Study questions on an antibody Fv and a bacterial ferredoxin

The target is a ferredoxin from Marispirochaeta, possibly one domain of a longer protein. Ferredoxins are small iron-sulfur proteins that carry electrons.

Target sequence: MRVTINKQQCVGCGLCEELLPEVFIMQNQKSRVKQEGLKKADKYEVLTIAEDCPAEAIIVSENADDES

The binder is an antibody Fv with a heavy chain (HC) and a light chain (LC), each numbered sequentially from its first residue.

Starting binder, the first parent: VH: QVQLQESGPGLVEPSGTLSLTCAVSGGPMLPHQYWTWVRQTPGTGLEWIGEISYEGITNYNPSLKSRVTISVDKSKNQFSLKLSSVIAADTAAYYCARRLRYYLTLRYWGQGTLVTVSS VL: DIQMTQSPSSLSASVGDRVSITCRASQNINNNLNWYQQKPGKAPKLLINALGFRRSGVPSRVSGSGSGTDFTLTISSLQSEDFATYYCQQGLSLPLTFGQGTKVEIK

Here is the predicted structure of the unmutated complex.
């Protein structure tokens, strides 16, 4: 699972850090992903936080499937 | 993504108990989530009934508090509504929903189920 | 409880029109206002959470504005899929409370 932050969209509400501080940290009023925390994170919690982001700035993708 | 589906009897006798269950699928219930019941009538519009957290903490609309019980069963990934001593005015479409922590937004809604209190 | 008053209760407009729906809170709710769209036979659908945060899949022609006690949902160029009832909801405190709804009918 890959998680990235669209910093232009992030409004600095801090919800992600509050709910899952082992994965998300606020830096300069923008969310940032802790990659080591992400490796240990529960996938449903990460997906829920991304869906609940008020600015939809958290982008979650699985590994792309081969189209063959 | 999480999906919600209401179930339960569509007809309840006056003075009886309305009992509904909301099945949650597409993911487990998680800590700090709030699970909500809302109802809708043409006359009163949308009315928040109450909510329960993953941990079992309840908040009820003061207008209904004496008659409402909301419970959660994490092992079944479900939560439920009981409304006692029903009257005709309790006839409504009943929705379950998941409330976000931020802005108290109702992000995901079930399809709704009509419950009629027969006279 | 915080009362939410919506106006108008209904309106009729043509495709391409700009429409505005207003919502007034009985006390200051800062930016804690959510907007929902409901089509017949379906549950309400979240359009905008908190003032101006448009959800994915909501077209840019739909926007929210205002703060404090007075709020507006604007559809800048009405399309046929915008035929629905719209509700505001305050998210400041429990119990959650909703406006009475605005039915948008397309001529």
């Amino acid at each position: 699972m890959r998680v990235t932050i669209n910093k232009q969209q992030c409004v600095g509400c801090g919800l992600c850090e509050e709910l899952l501080p082992e994965v998300f940290i606020m830096q300069n009023q923008k969310s940032r992903v802790k990659q080591e925390g992400l490796k240990k994170a529960d996938k449903y919690e990460v997906l829920t936080i991304a869906e609940d982001c008020p600015a939809e700035a958290i982008i979650v993708s699985e590994n792309a499937d081969d189209e063959s | 993504q999480v999906q919600l589906q209401e179930s339960g009897p569509g007809l309840v006798e006056p003075s009886g108990t309305l009992s509904l269950t909301c099945a949650v699928s597409g993911g487990p219930m998680l800590p700090h989530q709030y699970w909500t019941w809302v109802r809708q009538t043409p006359g009163t519009g949308l009315e928040w009934i109450g909510e329960i957290s993953y941990e079992g903490i309840t908040n009820y609309n003061p207008s209904l508090k004496s008659r409402v019980t909301i419970s959660v069963d994490k092992s079944k990934n479900q939560f439920s509504l009981k409304l006692s001593s029903v009257i005709a005015a309790d006839t409504a479409a009943y929705y379950c929903a998941r409330r976000l922590r931020y802005y108290l937004t109702l992000r995901y809604w079930g399809q709704g189920t009509l419950v009629t209190v027969s006279s | 409880d915080i009362q939410m008053t919506q106006s108008p209760s209904s309106l009729s407009a043509s495709v391409g029109d700009r429409v505005s729906i207003t919502c007034r809170a009985s006390q200051n709710i800062n930016n804690n206002l959510n907007w929902y769209q409901q089509k017949p036979g379906k549950a309400p659908k979240l359009l905008i959470n908190a003032l101006g945060f448009r959800r994915s899949g909501v077209p840019s022609r739909v926007s929210g504005s205002g703060s404090g006690t007075d709020f507006t949902l604007t559809i800048s160029s009405l399309q046929s899929e915008d035929f629905a009832t719209y509700y505001c909801q305050q998210g400041l405190s429990l119990p959650l409370t909703f406006g009475q709804g605005t039915k948008v009918e397309i001529k």

The target site mixes helical residues (L15, E18, L19, Y44, E45, T48, I49, E51, D52) with loop residues (V11, C13, L20, D42, C53, P54, A55, E56). Acidic side chains therefore sit among greasy ones. All structures and all changes in binding here are computed; none is measured. The parent is always the best design so far, and the starting parent has no reliably modelled contacts.

Take two HC edits, Q33F in CDR-H1 and Y103V in CDR-H3. What the old residues touch is unknown. True or false: the Q33F and Y103V variant is predicted to bind the target less tightly than the parent does.

True; it is predicted to bind less tightly, and the parent stays. The new residues have no dependable placement either, so the contacts offer no explanation.

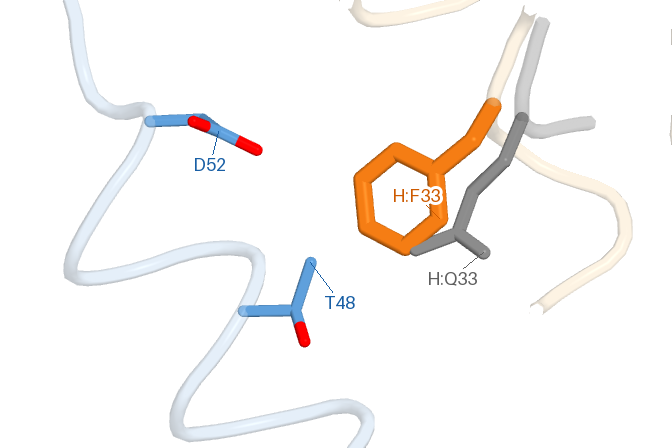
Close-up of HC Q33F, with the old side chain gray, the new one orange, and target residues T48 and D52 blue. In every panel, a dashed line is a polar contact in that particular model; the text follows the consensus of the predictions, so the two can differ.

The next variant pairs HC L30I in CDR-H1 with LC R55A in CDR-L2, again with the old contacts unresolved. Say whether L30I and R55A hurt or help the binder's predicted binding to the target.

Neither; predicted binding is about the same, and the parent stays. I30 now rests on the target's Y44, E45 and T48, while A55 only just reaches E56. I and L are similar in size and greasiness, which may be why little changes.

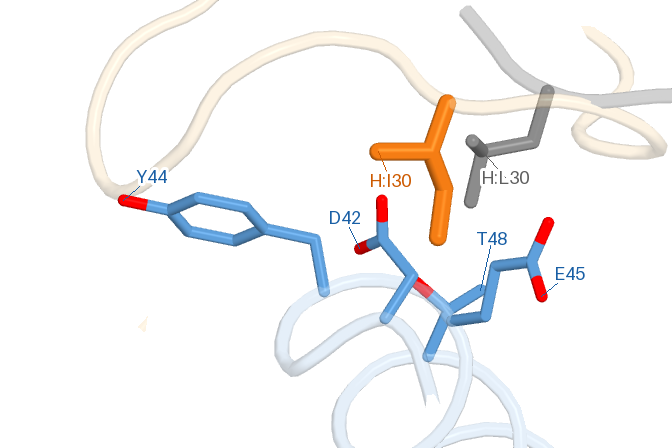
Close-up of HC L30I, with target residues D42, Y44, E45 and T48.

Three edits come together here: HC G26I in CDR-H1, HC Y102M in CDR-H3 and LC S56A in CDR-L2. None of the old residues has a known contact. Describe the change in predicted affinity resulting from G26I, Y102M and S56A.

Predicted affinity falls, and the parent stays. The new positions are just as uncertain, so the loss can't be pinned on any one edit.

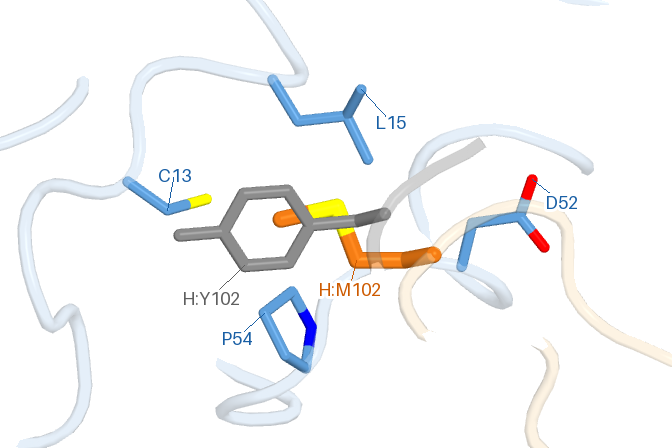
Close-up of HC Y102M, with target residues C13, L15, D52 and P54.

LC S56N is a single edit in CDR-L2, swapping one small polar side chain for a slightly larger one. The old serine's contacts are unresolved. Should S56N go into the affinity-maturation round?

Optional; predicted binding seems unaffected, and the parent stays. N56 has no clear placement, but both side chains are polar and uncharged, which fits a small effect.

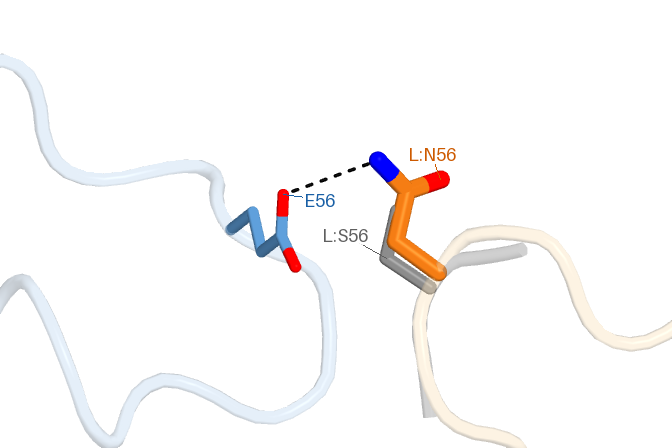
Close-up of LC S56N, with the old binder laid onto the new pose and target residue E56 drawn.

Now combine HC Y108K in CDR-H3 with LC F53Y and R55Y, both in CDR-L2. The parent's contacts at all three positions remain unknown. Would Y108K, F53Y and R55Y likely compromise the hold of the binder on the target?

Yes, the predicted hold weakens, and the parent stays. The model settles none of the new side chains, so neither the cause nor the culprit is clear.

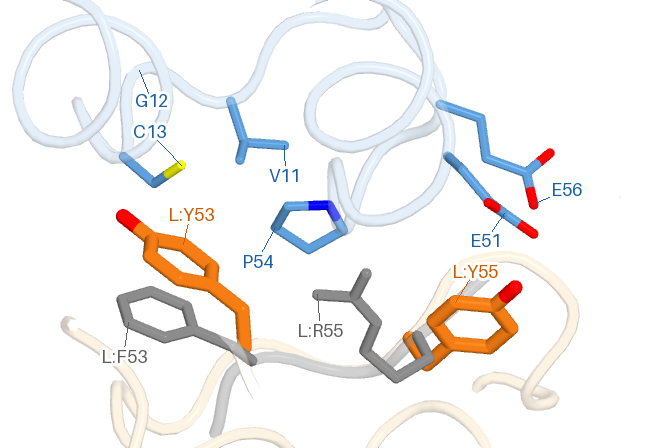
Close-up of LC F53Y and R55Y, with the old binder laid onto the new pose and target residues V11, G12, C13, E51, P54 and E56.

This variant carries HC L30Y in CDR-H1, HC L100N in CDR-H3 and LC F53L in CDR-L2, all replacing residues with no resolved contacts. Could L30Y, L100N and F53L cost the binder some of its grip on the target?

No, the predicted grip tightens, and all three edits carry forward into a new parent. Y30 hydrogen-bonds to D42 and lies on Y44 and E45. N100 hydrogen-bonds to the backbone of D52 and sits against that residue, while L53 covers V11 and A55. Polar groups meeting polar partners, and leucine meeting greasy ones, may both help; the edits aren't separated.

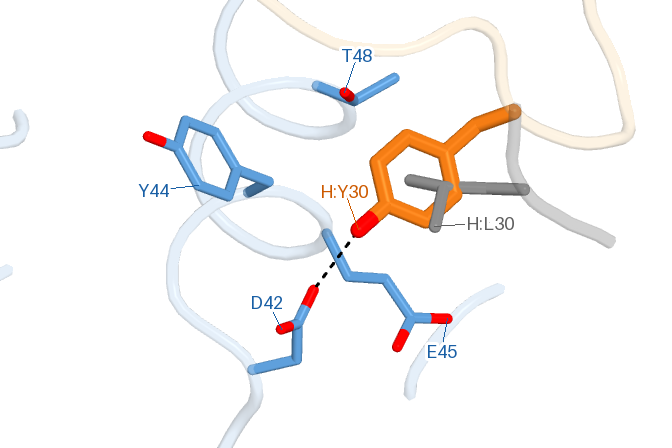
Close-up of HC L30Y, with target residues D42, Y44, E45 and T48.

HC Y30F removes only a hydroxyl group. In the parent, Y30 hydrogen-bonds to D42 and lies on Y44 and E45. True or false: the Y30F variant is predicted to bind the target less tightly than the parent does.

False; predicted binding is roughly equal, and the parent keeps Y30. F30 gives up the bond to D42 but contacts T48 as well as Y44 and E45. The aromatic ring probably matters more here than the hydroxyl.

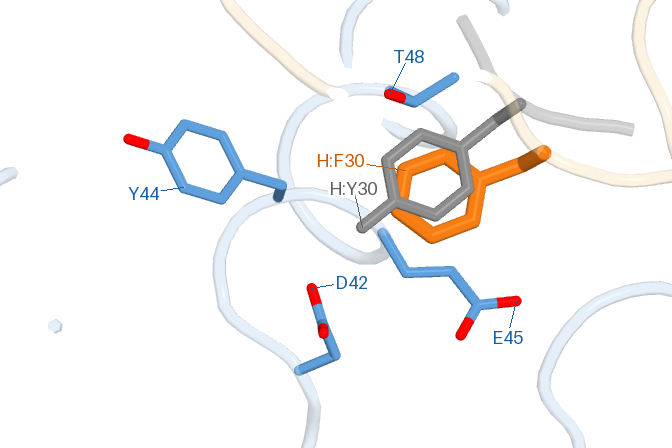
Close-up of HC Y30F, with target residues D42, Y44, E45 and T48.

Two CDR-H1 edits follow, HC G26A and Q33H. G26 makes no lasting contact, and Q33 only grazes T48. Say whether G26A and Q33H hurt or help the binder's predicted binding to the target.

They help, and both join the parent. H33 sits against T48 and hydrogen-bonds to D52, A26 lightly meets Y44, and Y30 gains a hydrogen bond to the backbone of E45. Histidine's polar ring plausibly suits this spot, though its share isn't isolated from G26A's.

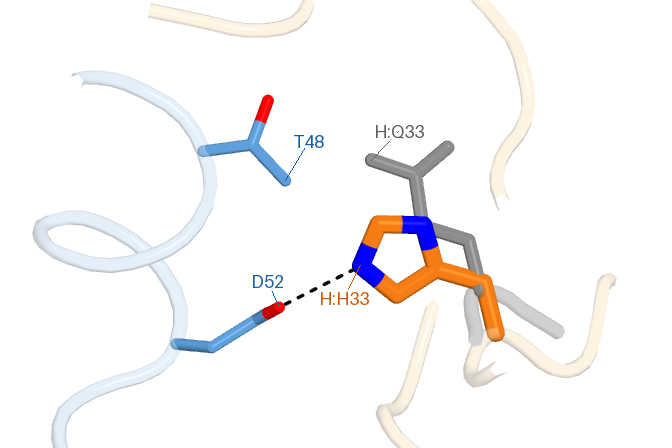
Close-up of HC Q33H, with target residues T48 and D52.

HC R101Y, in CDR-H3, trades a positive charge for a neutral aromatic ring. R101 has only a light contact with E18. Describe the change in predicted affinity resulting from R101Y.

Predicted affinity falls, and the parent stays. Y101 finds no stable partner, and HC Y108 loses its hydrogen bond to the backbone of E51. Losing a positive charge near an acidic surface is a likely reason.

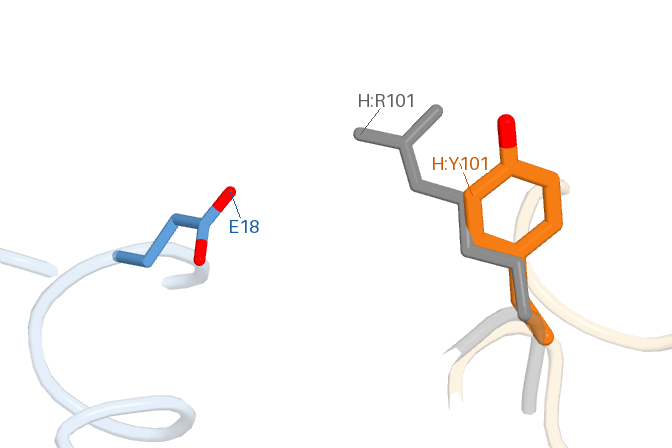
Close-up of HC R101Y, with target residue E18.

HC Y30R is paired with LC L51G. Y30 hydrogen-bonds to the backbone of E45 and lies on E45 and T48; L51, in CDR-L2, covers P54. Should Y30R and L51G go into the affinity-maturation round?

No; together they seem to undermine predicted binding badly, and the parent stays. Neither new residue is placed with any certainty. Glycine has no side chain to cover P54, which may be part of the loss, but the two edits can't be told apart.

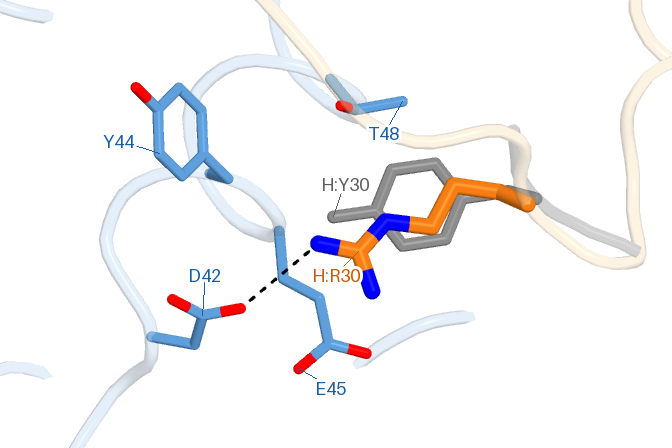
Close-up of HC Y30R, with target residues D42, Y44, E45 and T48.

HC Y30L tests the same position alone, against the same Y30 contacts with E45 and T48. Would Y30L likely compromise the hold of the binder on the target?

Yes, the predicted hold weakens, and the parent stays. L30 keeps only T48, and HC P28 lets go of Y44. Leucine is greasy but not aromatic, so the missing ring is the likely cost.

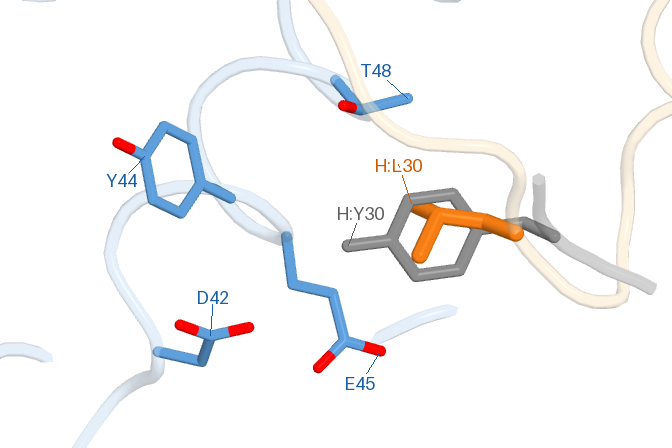
Close-up of HC Y30L, with target residues D42, Y44, E45 and T48.

HC N100I comes with LC L53F, which restores the starting residue at that position. N100 sits against D52, and L53 covers V11, P54 and A55. Could N100I and L53F cost the binder some of its grip on the target?

Yes, the predicted grip loosens greatly, and the parent stays. Neither new side chain is reliably placed. Isoleucine's side chain can't hydrogen-bond to D52 as asparagine's can, a possible factor, but the edits aren't separated.

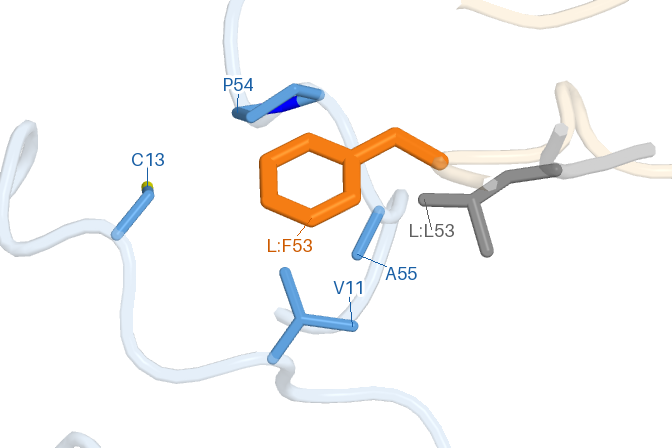
Close-up of LC L53F, with target residues V11, C13, P54 and A55.

Three HC edits arrive together: Y30N, R107N and Y108W. Y30 has its contacts with E45 and T48. R107 forms a salt bridge with E56 and hydrogen-bonds to the backbones of E51 and C53. Y108 lies on E51 and hydrogen-bonds to its backbone. True or false: the Y30N, R107N and Y108W variant is predicted to bind the target less tightly than the parent does.

True, it is predicted to bind less tightly, and the parent stays. N30 keeps T48 alone, N107 holds nothing steadily, W108 only brushes E51, and HC H32 loses a hydrogen bond to D52. Neutral asparagine can't replace arginine's salt bridge, which probably contributes.

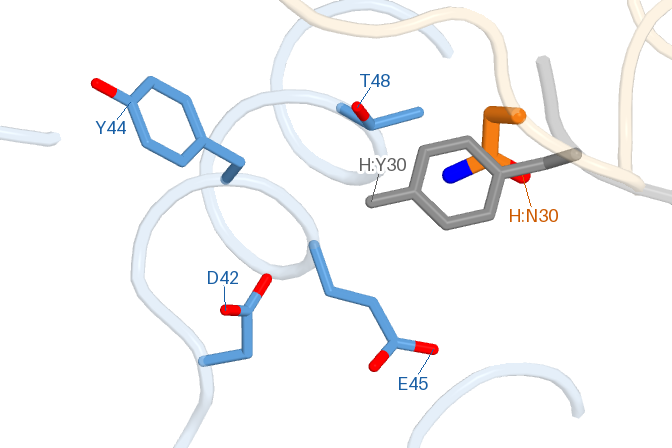
Close-up of HC Y30N, with target residues D42, Y44, E45 and T48.

HC H32Y changes one aromatic residue for a larger one in CDR-H1. H32 lies on L19 and hydrogen-bonds to D52. Say whether H32Y hurts or helps the binder's predicted binding to the target.

It helps, and Y32 joins the parent. Y32 covers I49 as well as L19 and hydrogen-bonds to E45 instead of D52, while HC N100 gains contacts with L15 and D52. The larger ring probably covers more of the greasy surface.

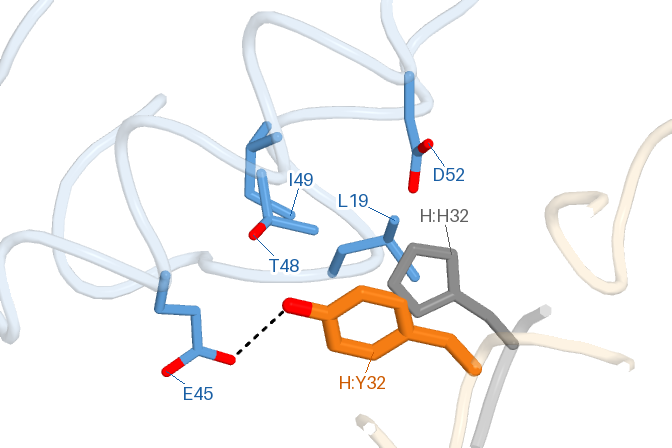
Close-up of HC H32Y, with target residues L19, E45, T48, I49 and D52.

LC L51W puts a large aromatic side chain in CDR-L2, where L51 rests on P54. Describe the change in predicted affinity resulting from L51W.

Predicted affinity rises, and W51 joins the parent. W51 still rests on P54. On the heavy chain, V2 gains E51, Y30 gains Y44 and Y32 gains E45, while N100 loses L15 and Y103 loses P54. Tryptophan's greater surface against proline is a plausible reason.

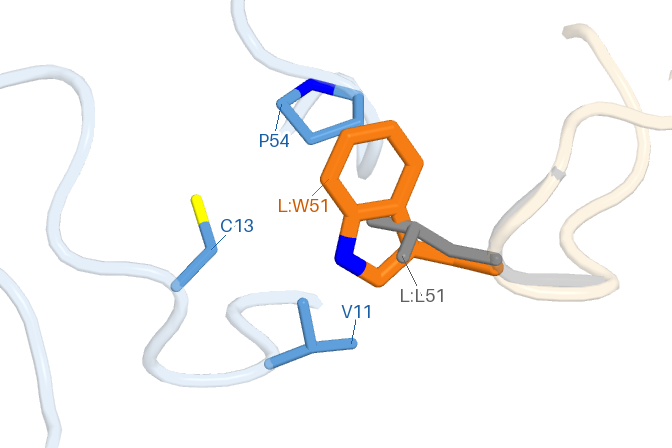
Close-up of LC L51W, with target residues V11, C13 and P54.

HC R101Y returns, now on a parent in which R101 has no lasting contact at all. Should R101Y go into the affinity-maturation round?

No; it seems to undermine predicted binding severely, and the parent stays. Y101 has no lasting contact either, but V2 loses E51, Y30 loses Y44, and H33 loses its hydrogen bond to T48. Direct contacts don't explain this; the lost positive charge near acidic residues may.

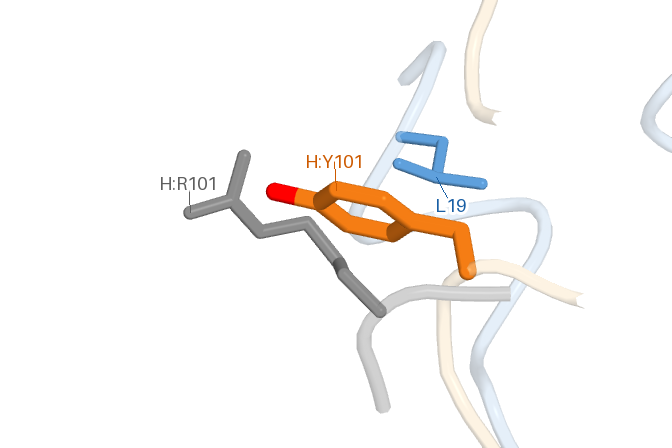
Close-up of HC R101Y, with target residue L19.

Two CDR-L2 edits pair up, LC W51L and S56R. W51 rests on P54, and the backbone of S56 hydrogen-bonds to E56. Would W51L and S56R likely compromise the hold of the binder on the target?

Yes, likely compromising it, by prediction; the parent stays. R56 keeps the backbone bond and adds a salt bridge with E56, and HC Y103 regains P54. Yet Y30 loses Y44, Y32 loses E45 and H33 loses its bond to T48. Leucine's smaller surface may outweigh the added charge pair, though the edits aren't separated.

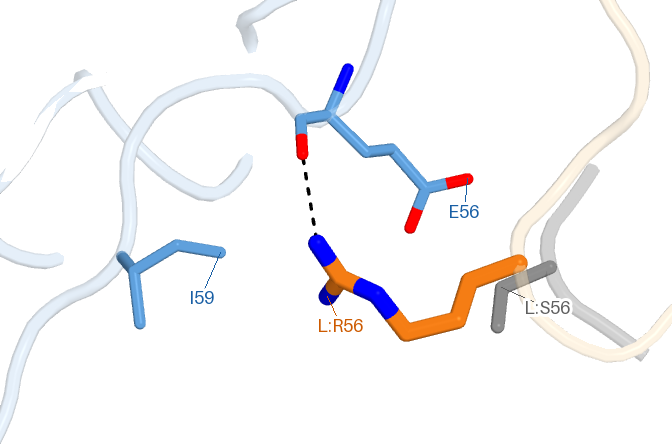
Close-up of LC S56R, with target residues E56 and I59.

HC R98K keeps the positive charge in CDR-H3. R98 hydrogen-bonds to T48 and forms salt bridges with both E51 and D52. Could R98K cost the binder some of its grip on the target?

Yes, the predicted grip loosens greatly, and the parent stays. K98 keeps only the salt bridge with E51. The whole pose shifts: Y30 and Y32 find new polar partners in E51 and D42, but HC Q1 and V2 lose E51. Lysine has fewer hydrogen-bonding groups than arginine, which probably matters here.

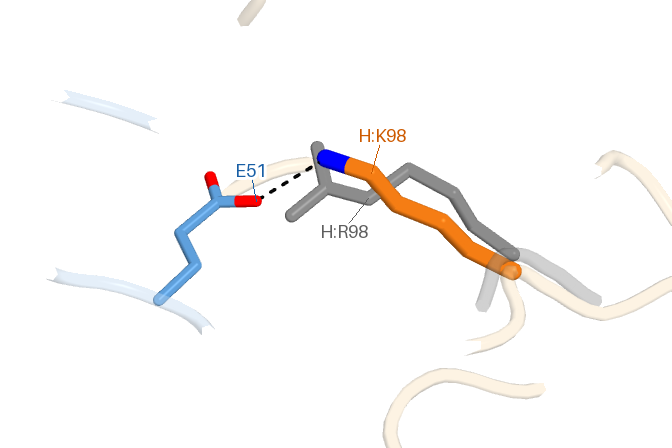
Close-up of HC R98K, with the old binder laid onto the new pose and target residue E51.

The overall best is therefore the parent that gained W51. It carries HC G26A, L30Y, H32Y, Q33H and L100N, plus LC L51W and F53L. It is predicted to bind far more tightly than the starting design, with moderate confidence in the modelled interface.

Best binder: VH: QVQLQESGPGLVEPSGTLSLTCAVSAGPMYPYHYWTWVRQTPGTGLEWIGEISYEGITNYNPSLKSRVTISVDKSKNQFSLKLSSVIAADTAAYYCARRNRYYLTLRYWGQGTLVTVSS VL: DIQMTQSPSSLSASVGDRVSITCRASQNINNNLNWYQQKPGKAPKLLINAWGLRRSGVPSRVSGSGSGTDFTLTISSLQSEDFATYYCQQGLSLPLTFGQGTKVEIK

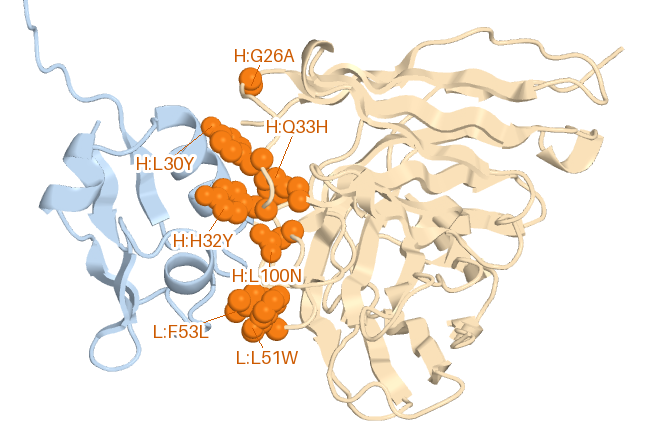
The whole final complex, with the target pale blue, the binder pale orange, and side chains that differ from the start as orange spheres.

What does this target want from a binder? The predictions favor aromatic side chains in CDR-H1. HC position 30 suits Y or F, while L does worse; position 32 suits Y, which covers L19 and I49. H33 fits between T48 and D52, though its gain came alongside G26A.

The acidic patch favors arginine in CDR-H3. R98 pairs with E51 and D52, and even lysine is a poor substitute. R101 is worth keeping despite its scant contacts, since tyrosine fails there twice. R107 pairs with E56, but its loss was only tested with other edits. N100 suits D52, with the same caution.

On the light chain, W51 over P54 is favored, and L53 suits V11 and A55, though position 53 was never tested alone. S56 can stay: N made no difference in the starting design, and R brought no net gain when paired with W51L.

Avoid giving up the ring at HC 30 or the arginines at HC 98 and 101. Be wary, too, of adding a charge just because an acid is near: a new salt bridge doesn't guarantee tighter predicted binding.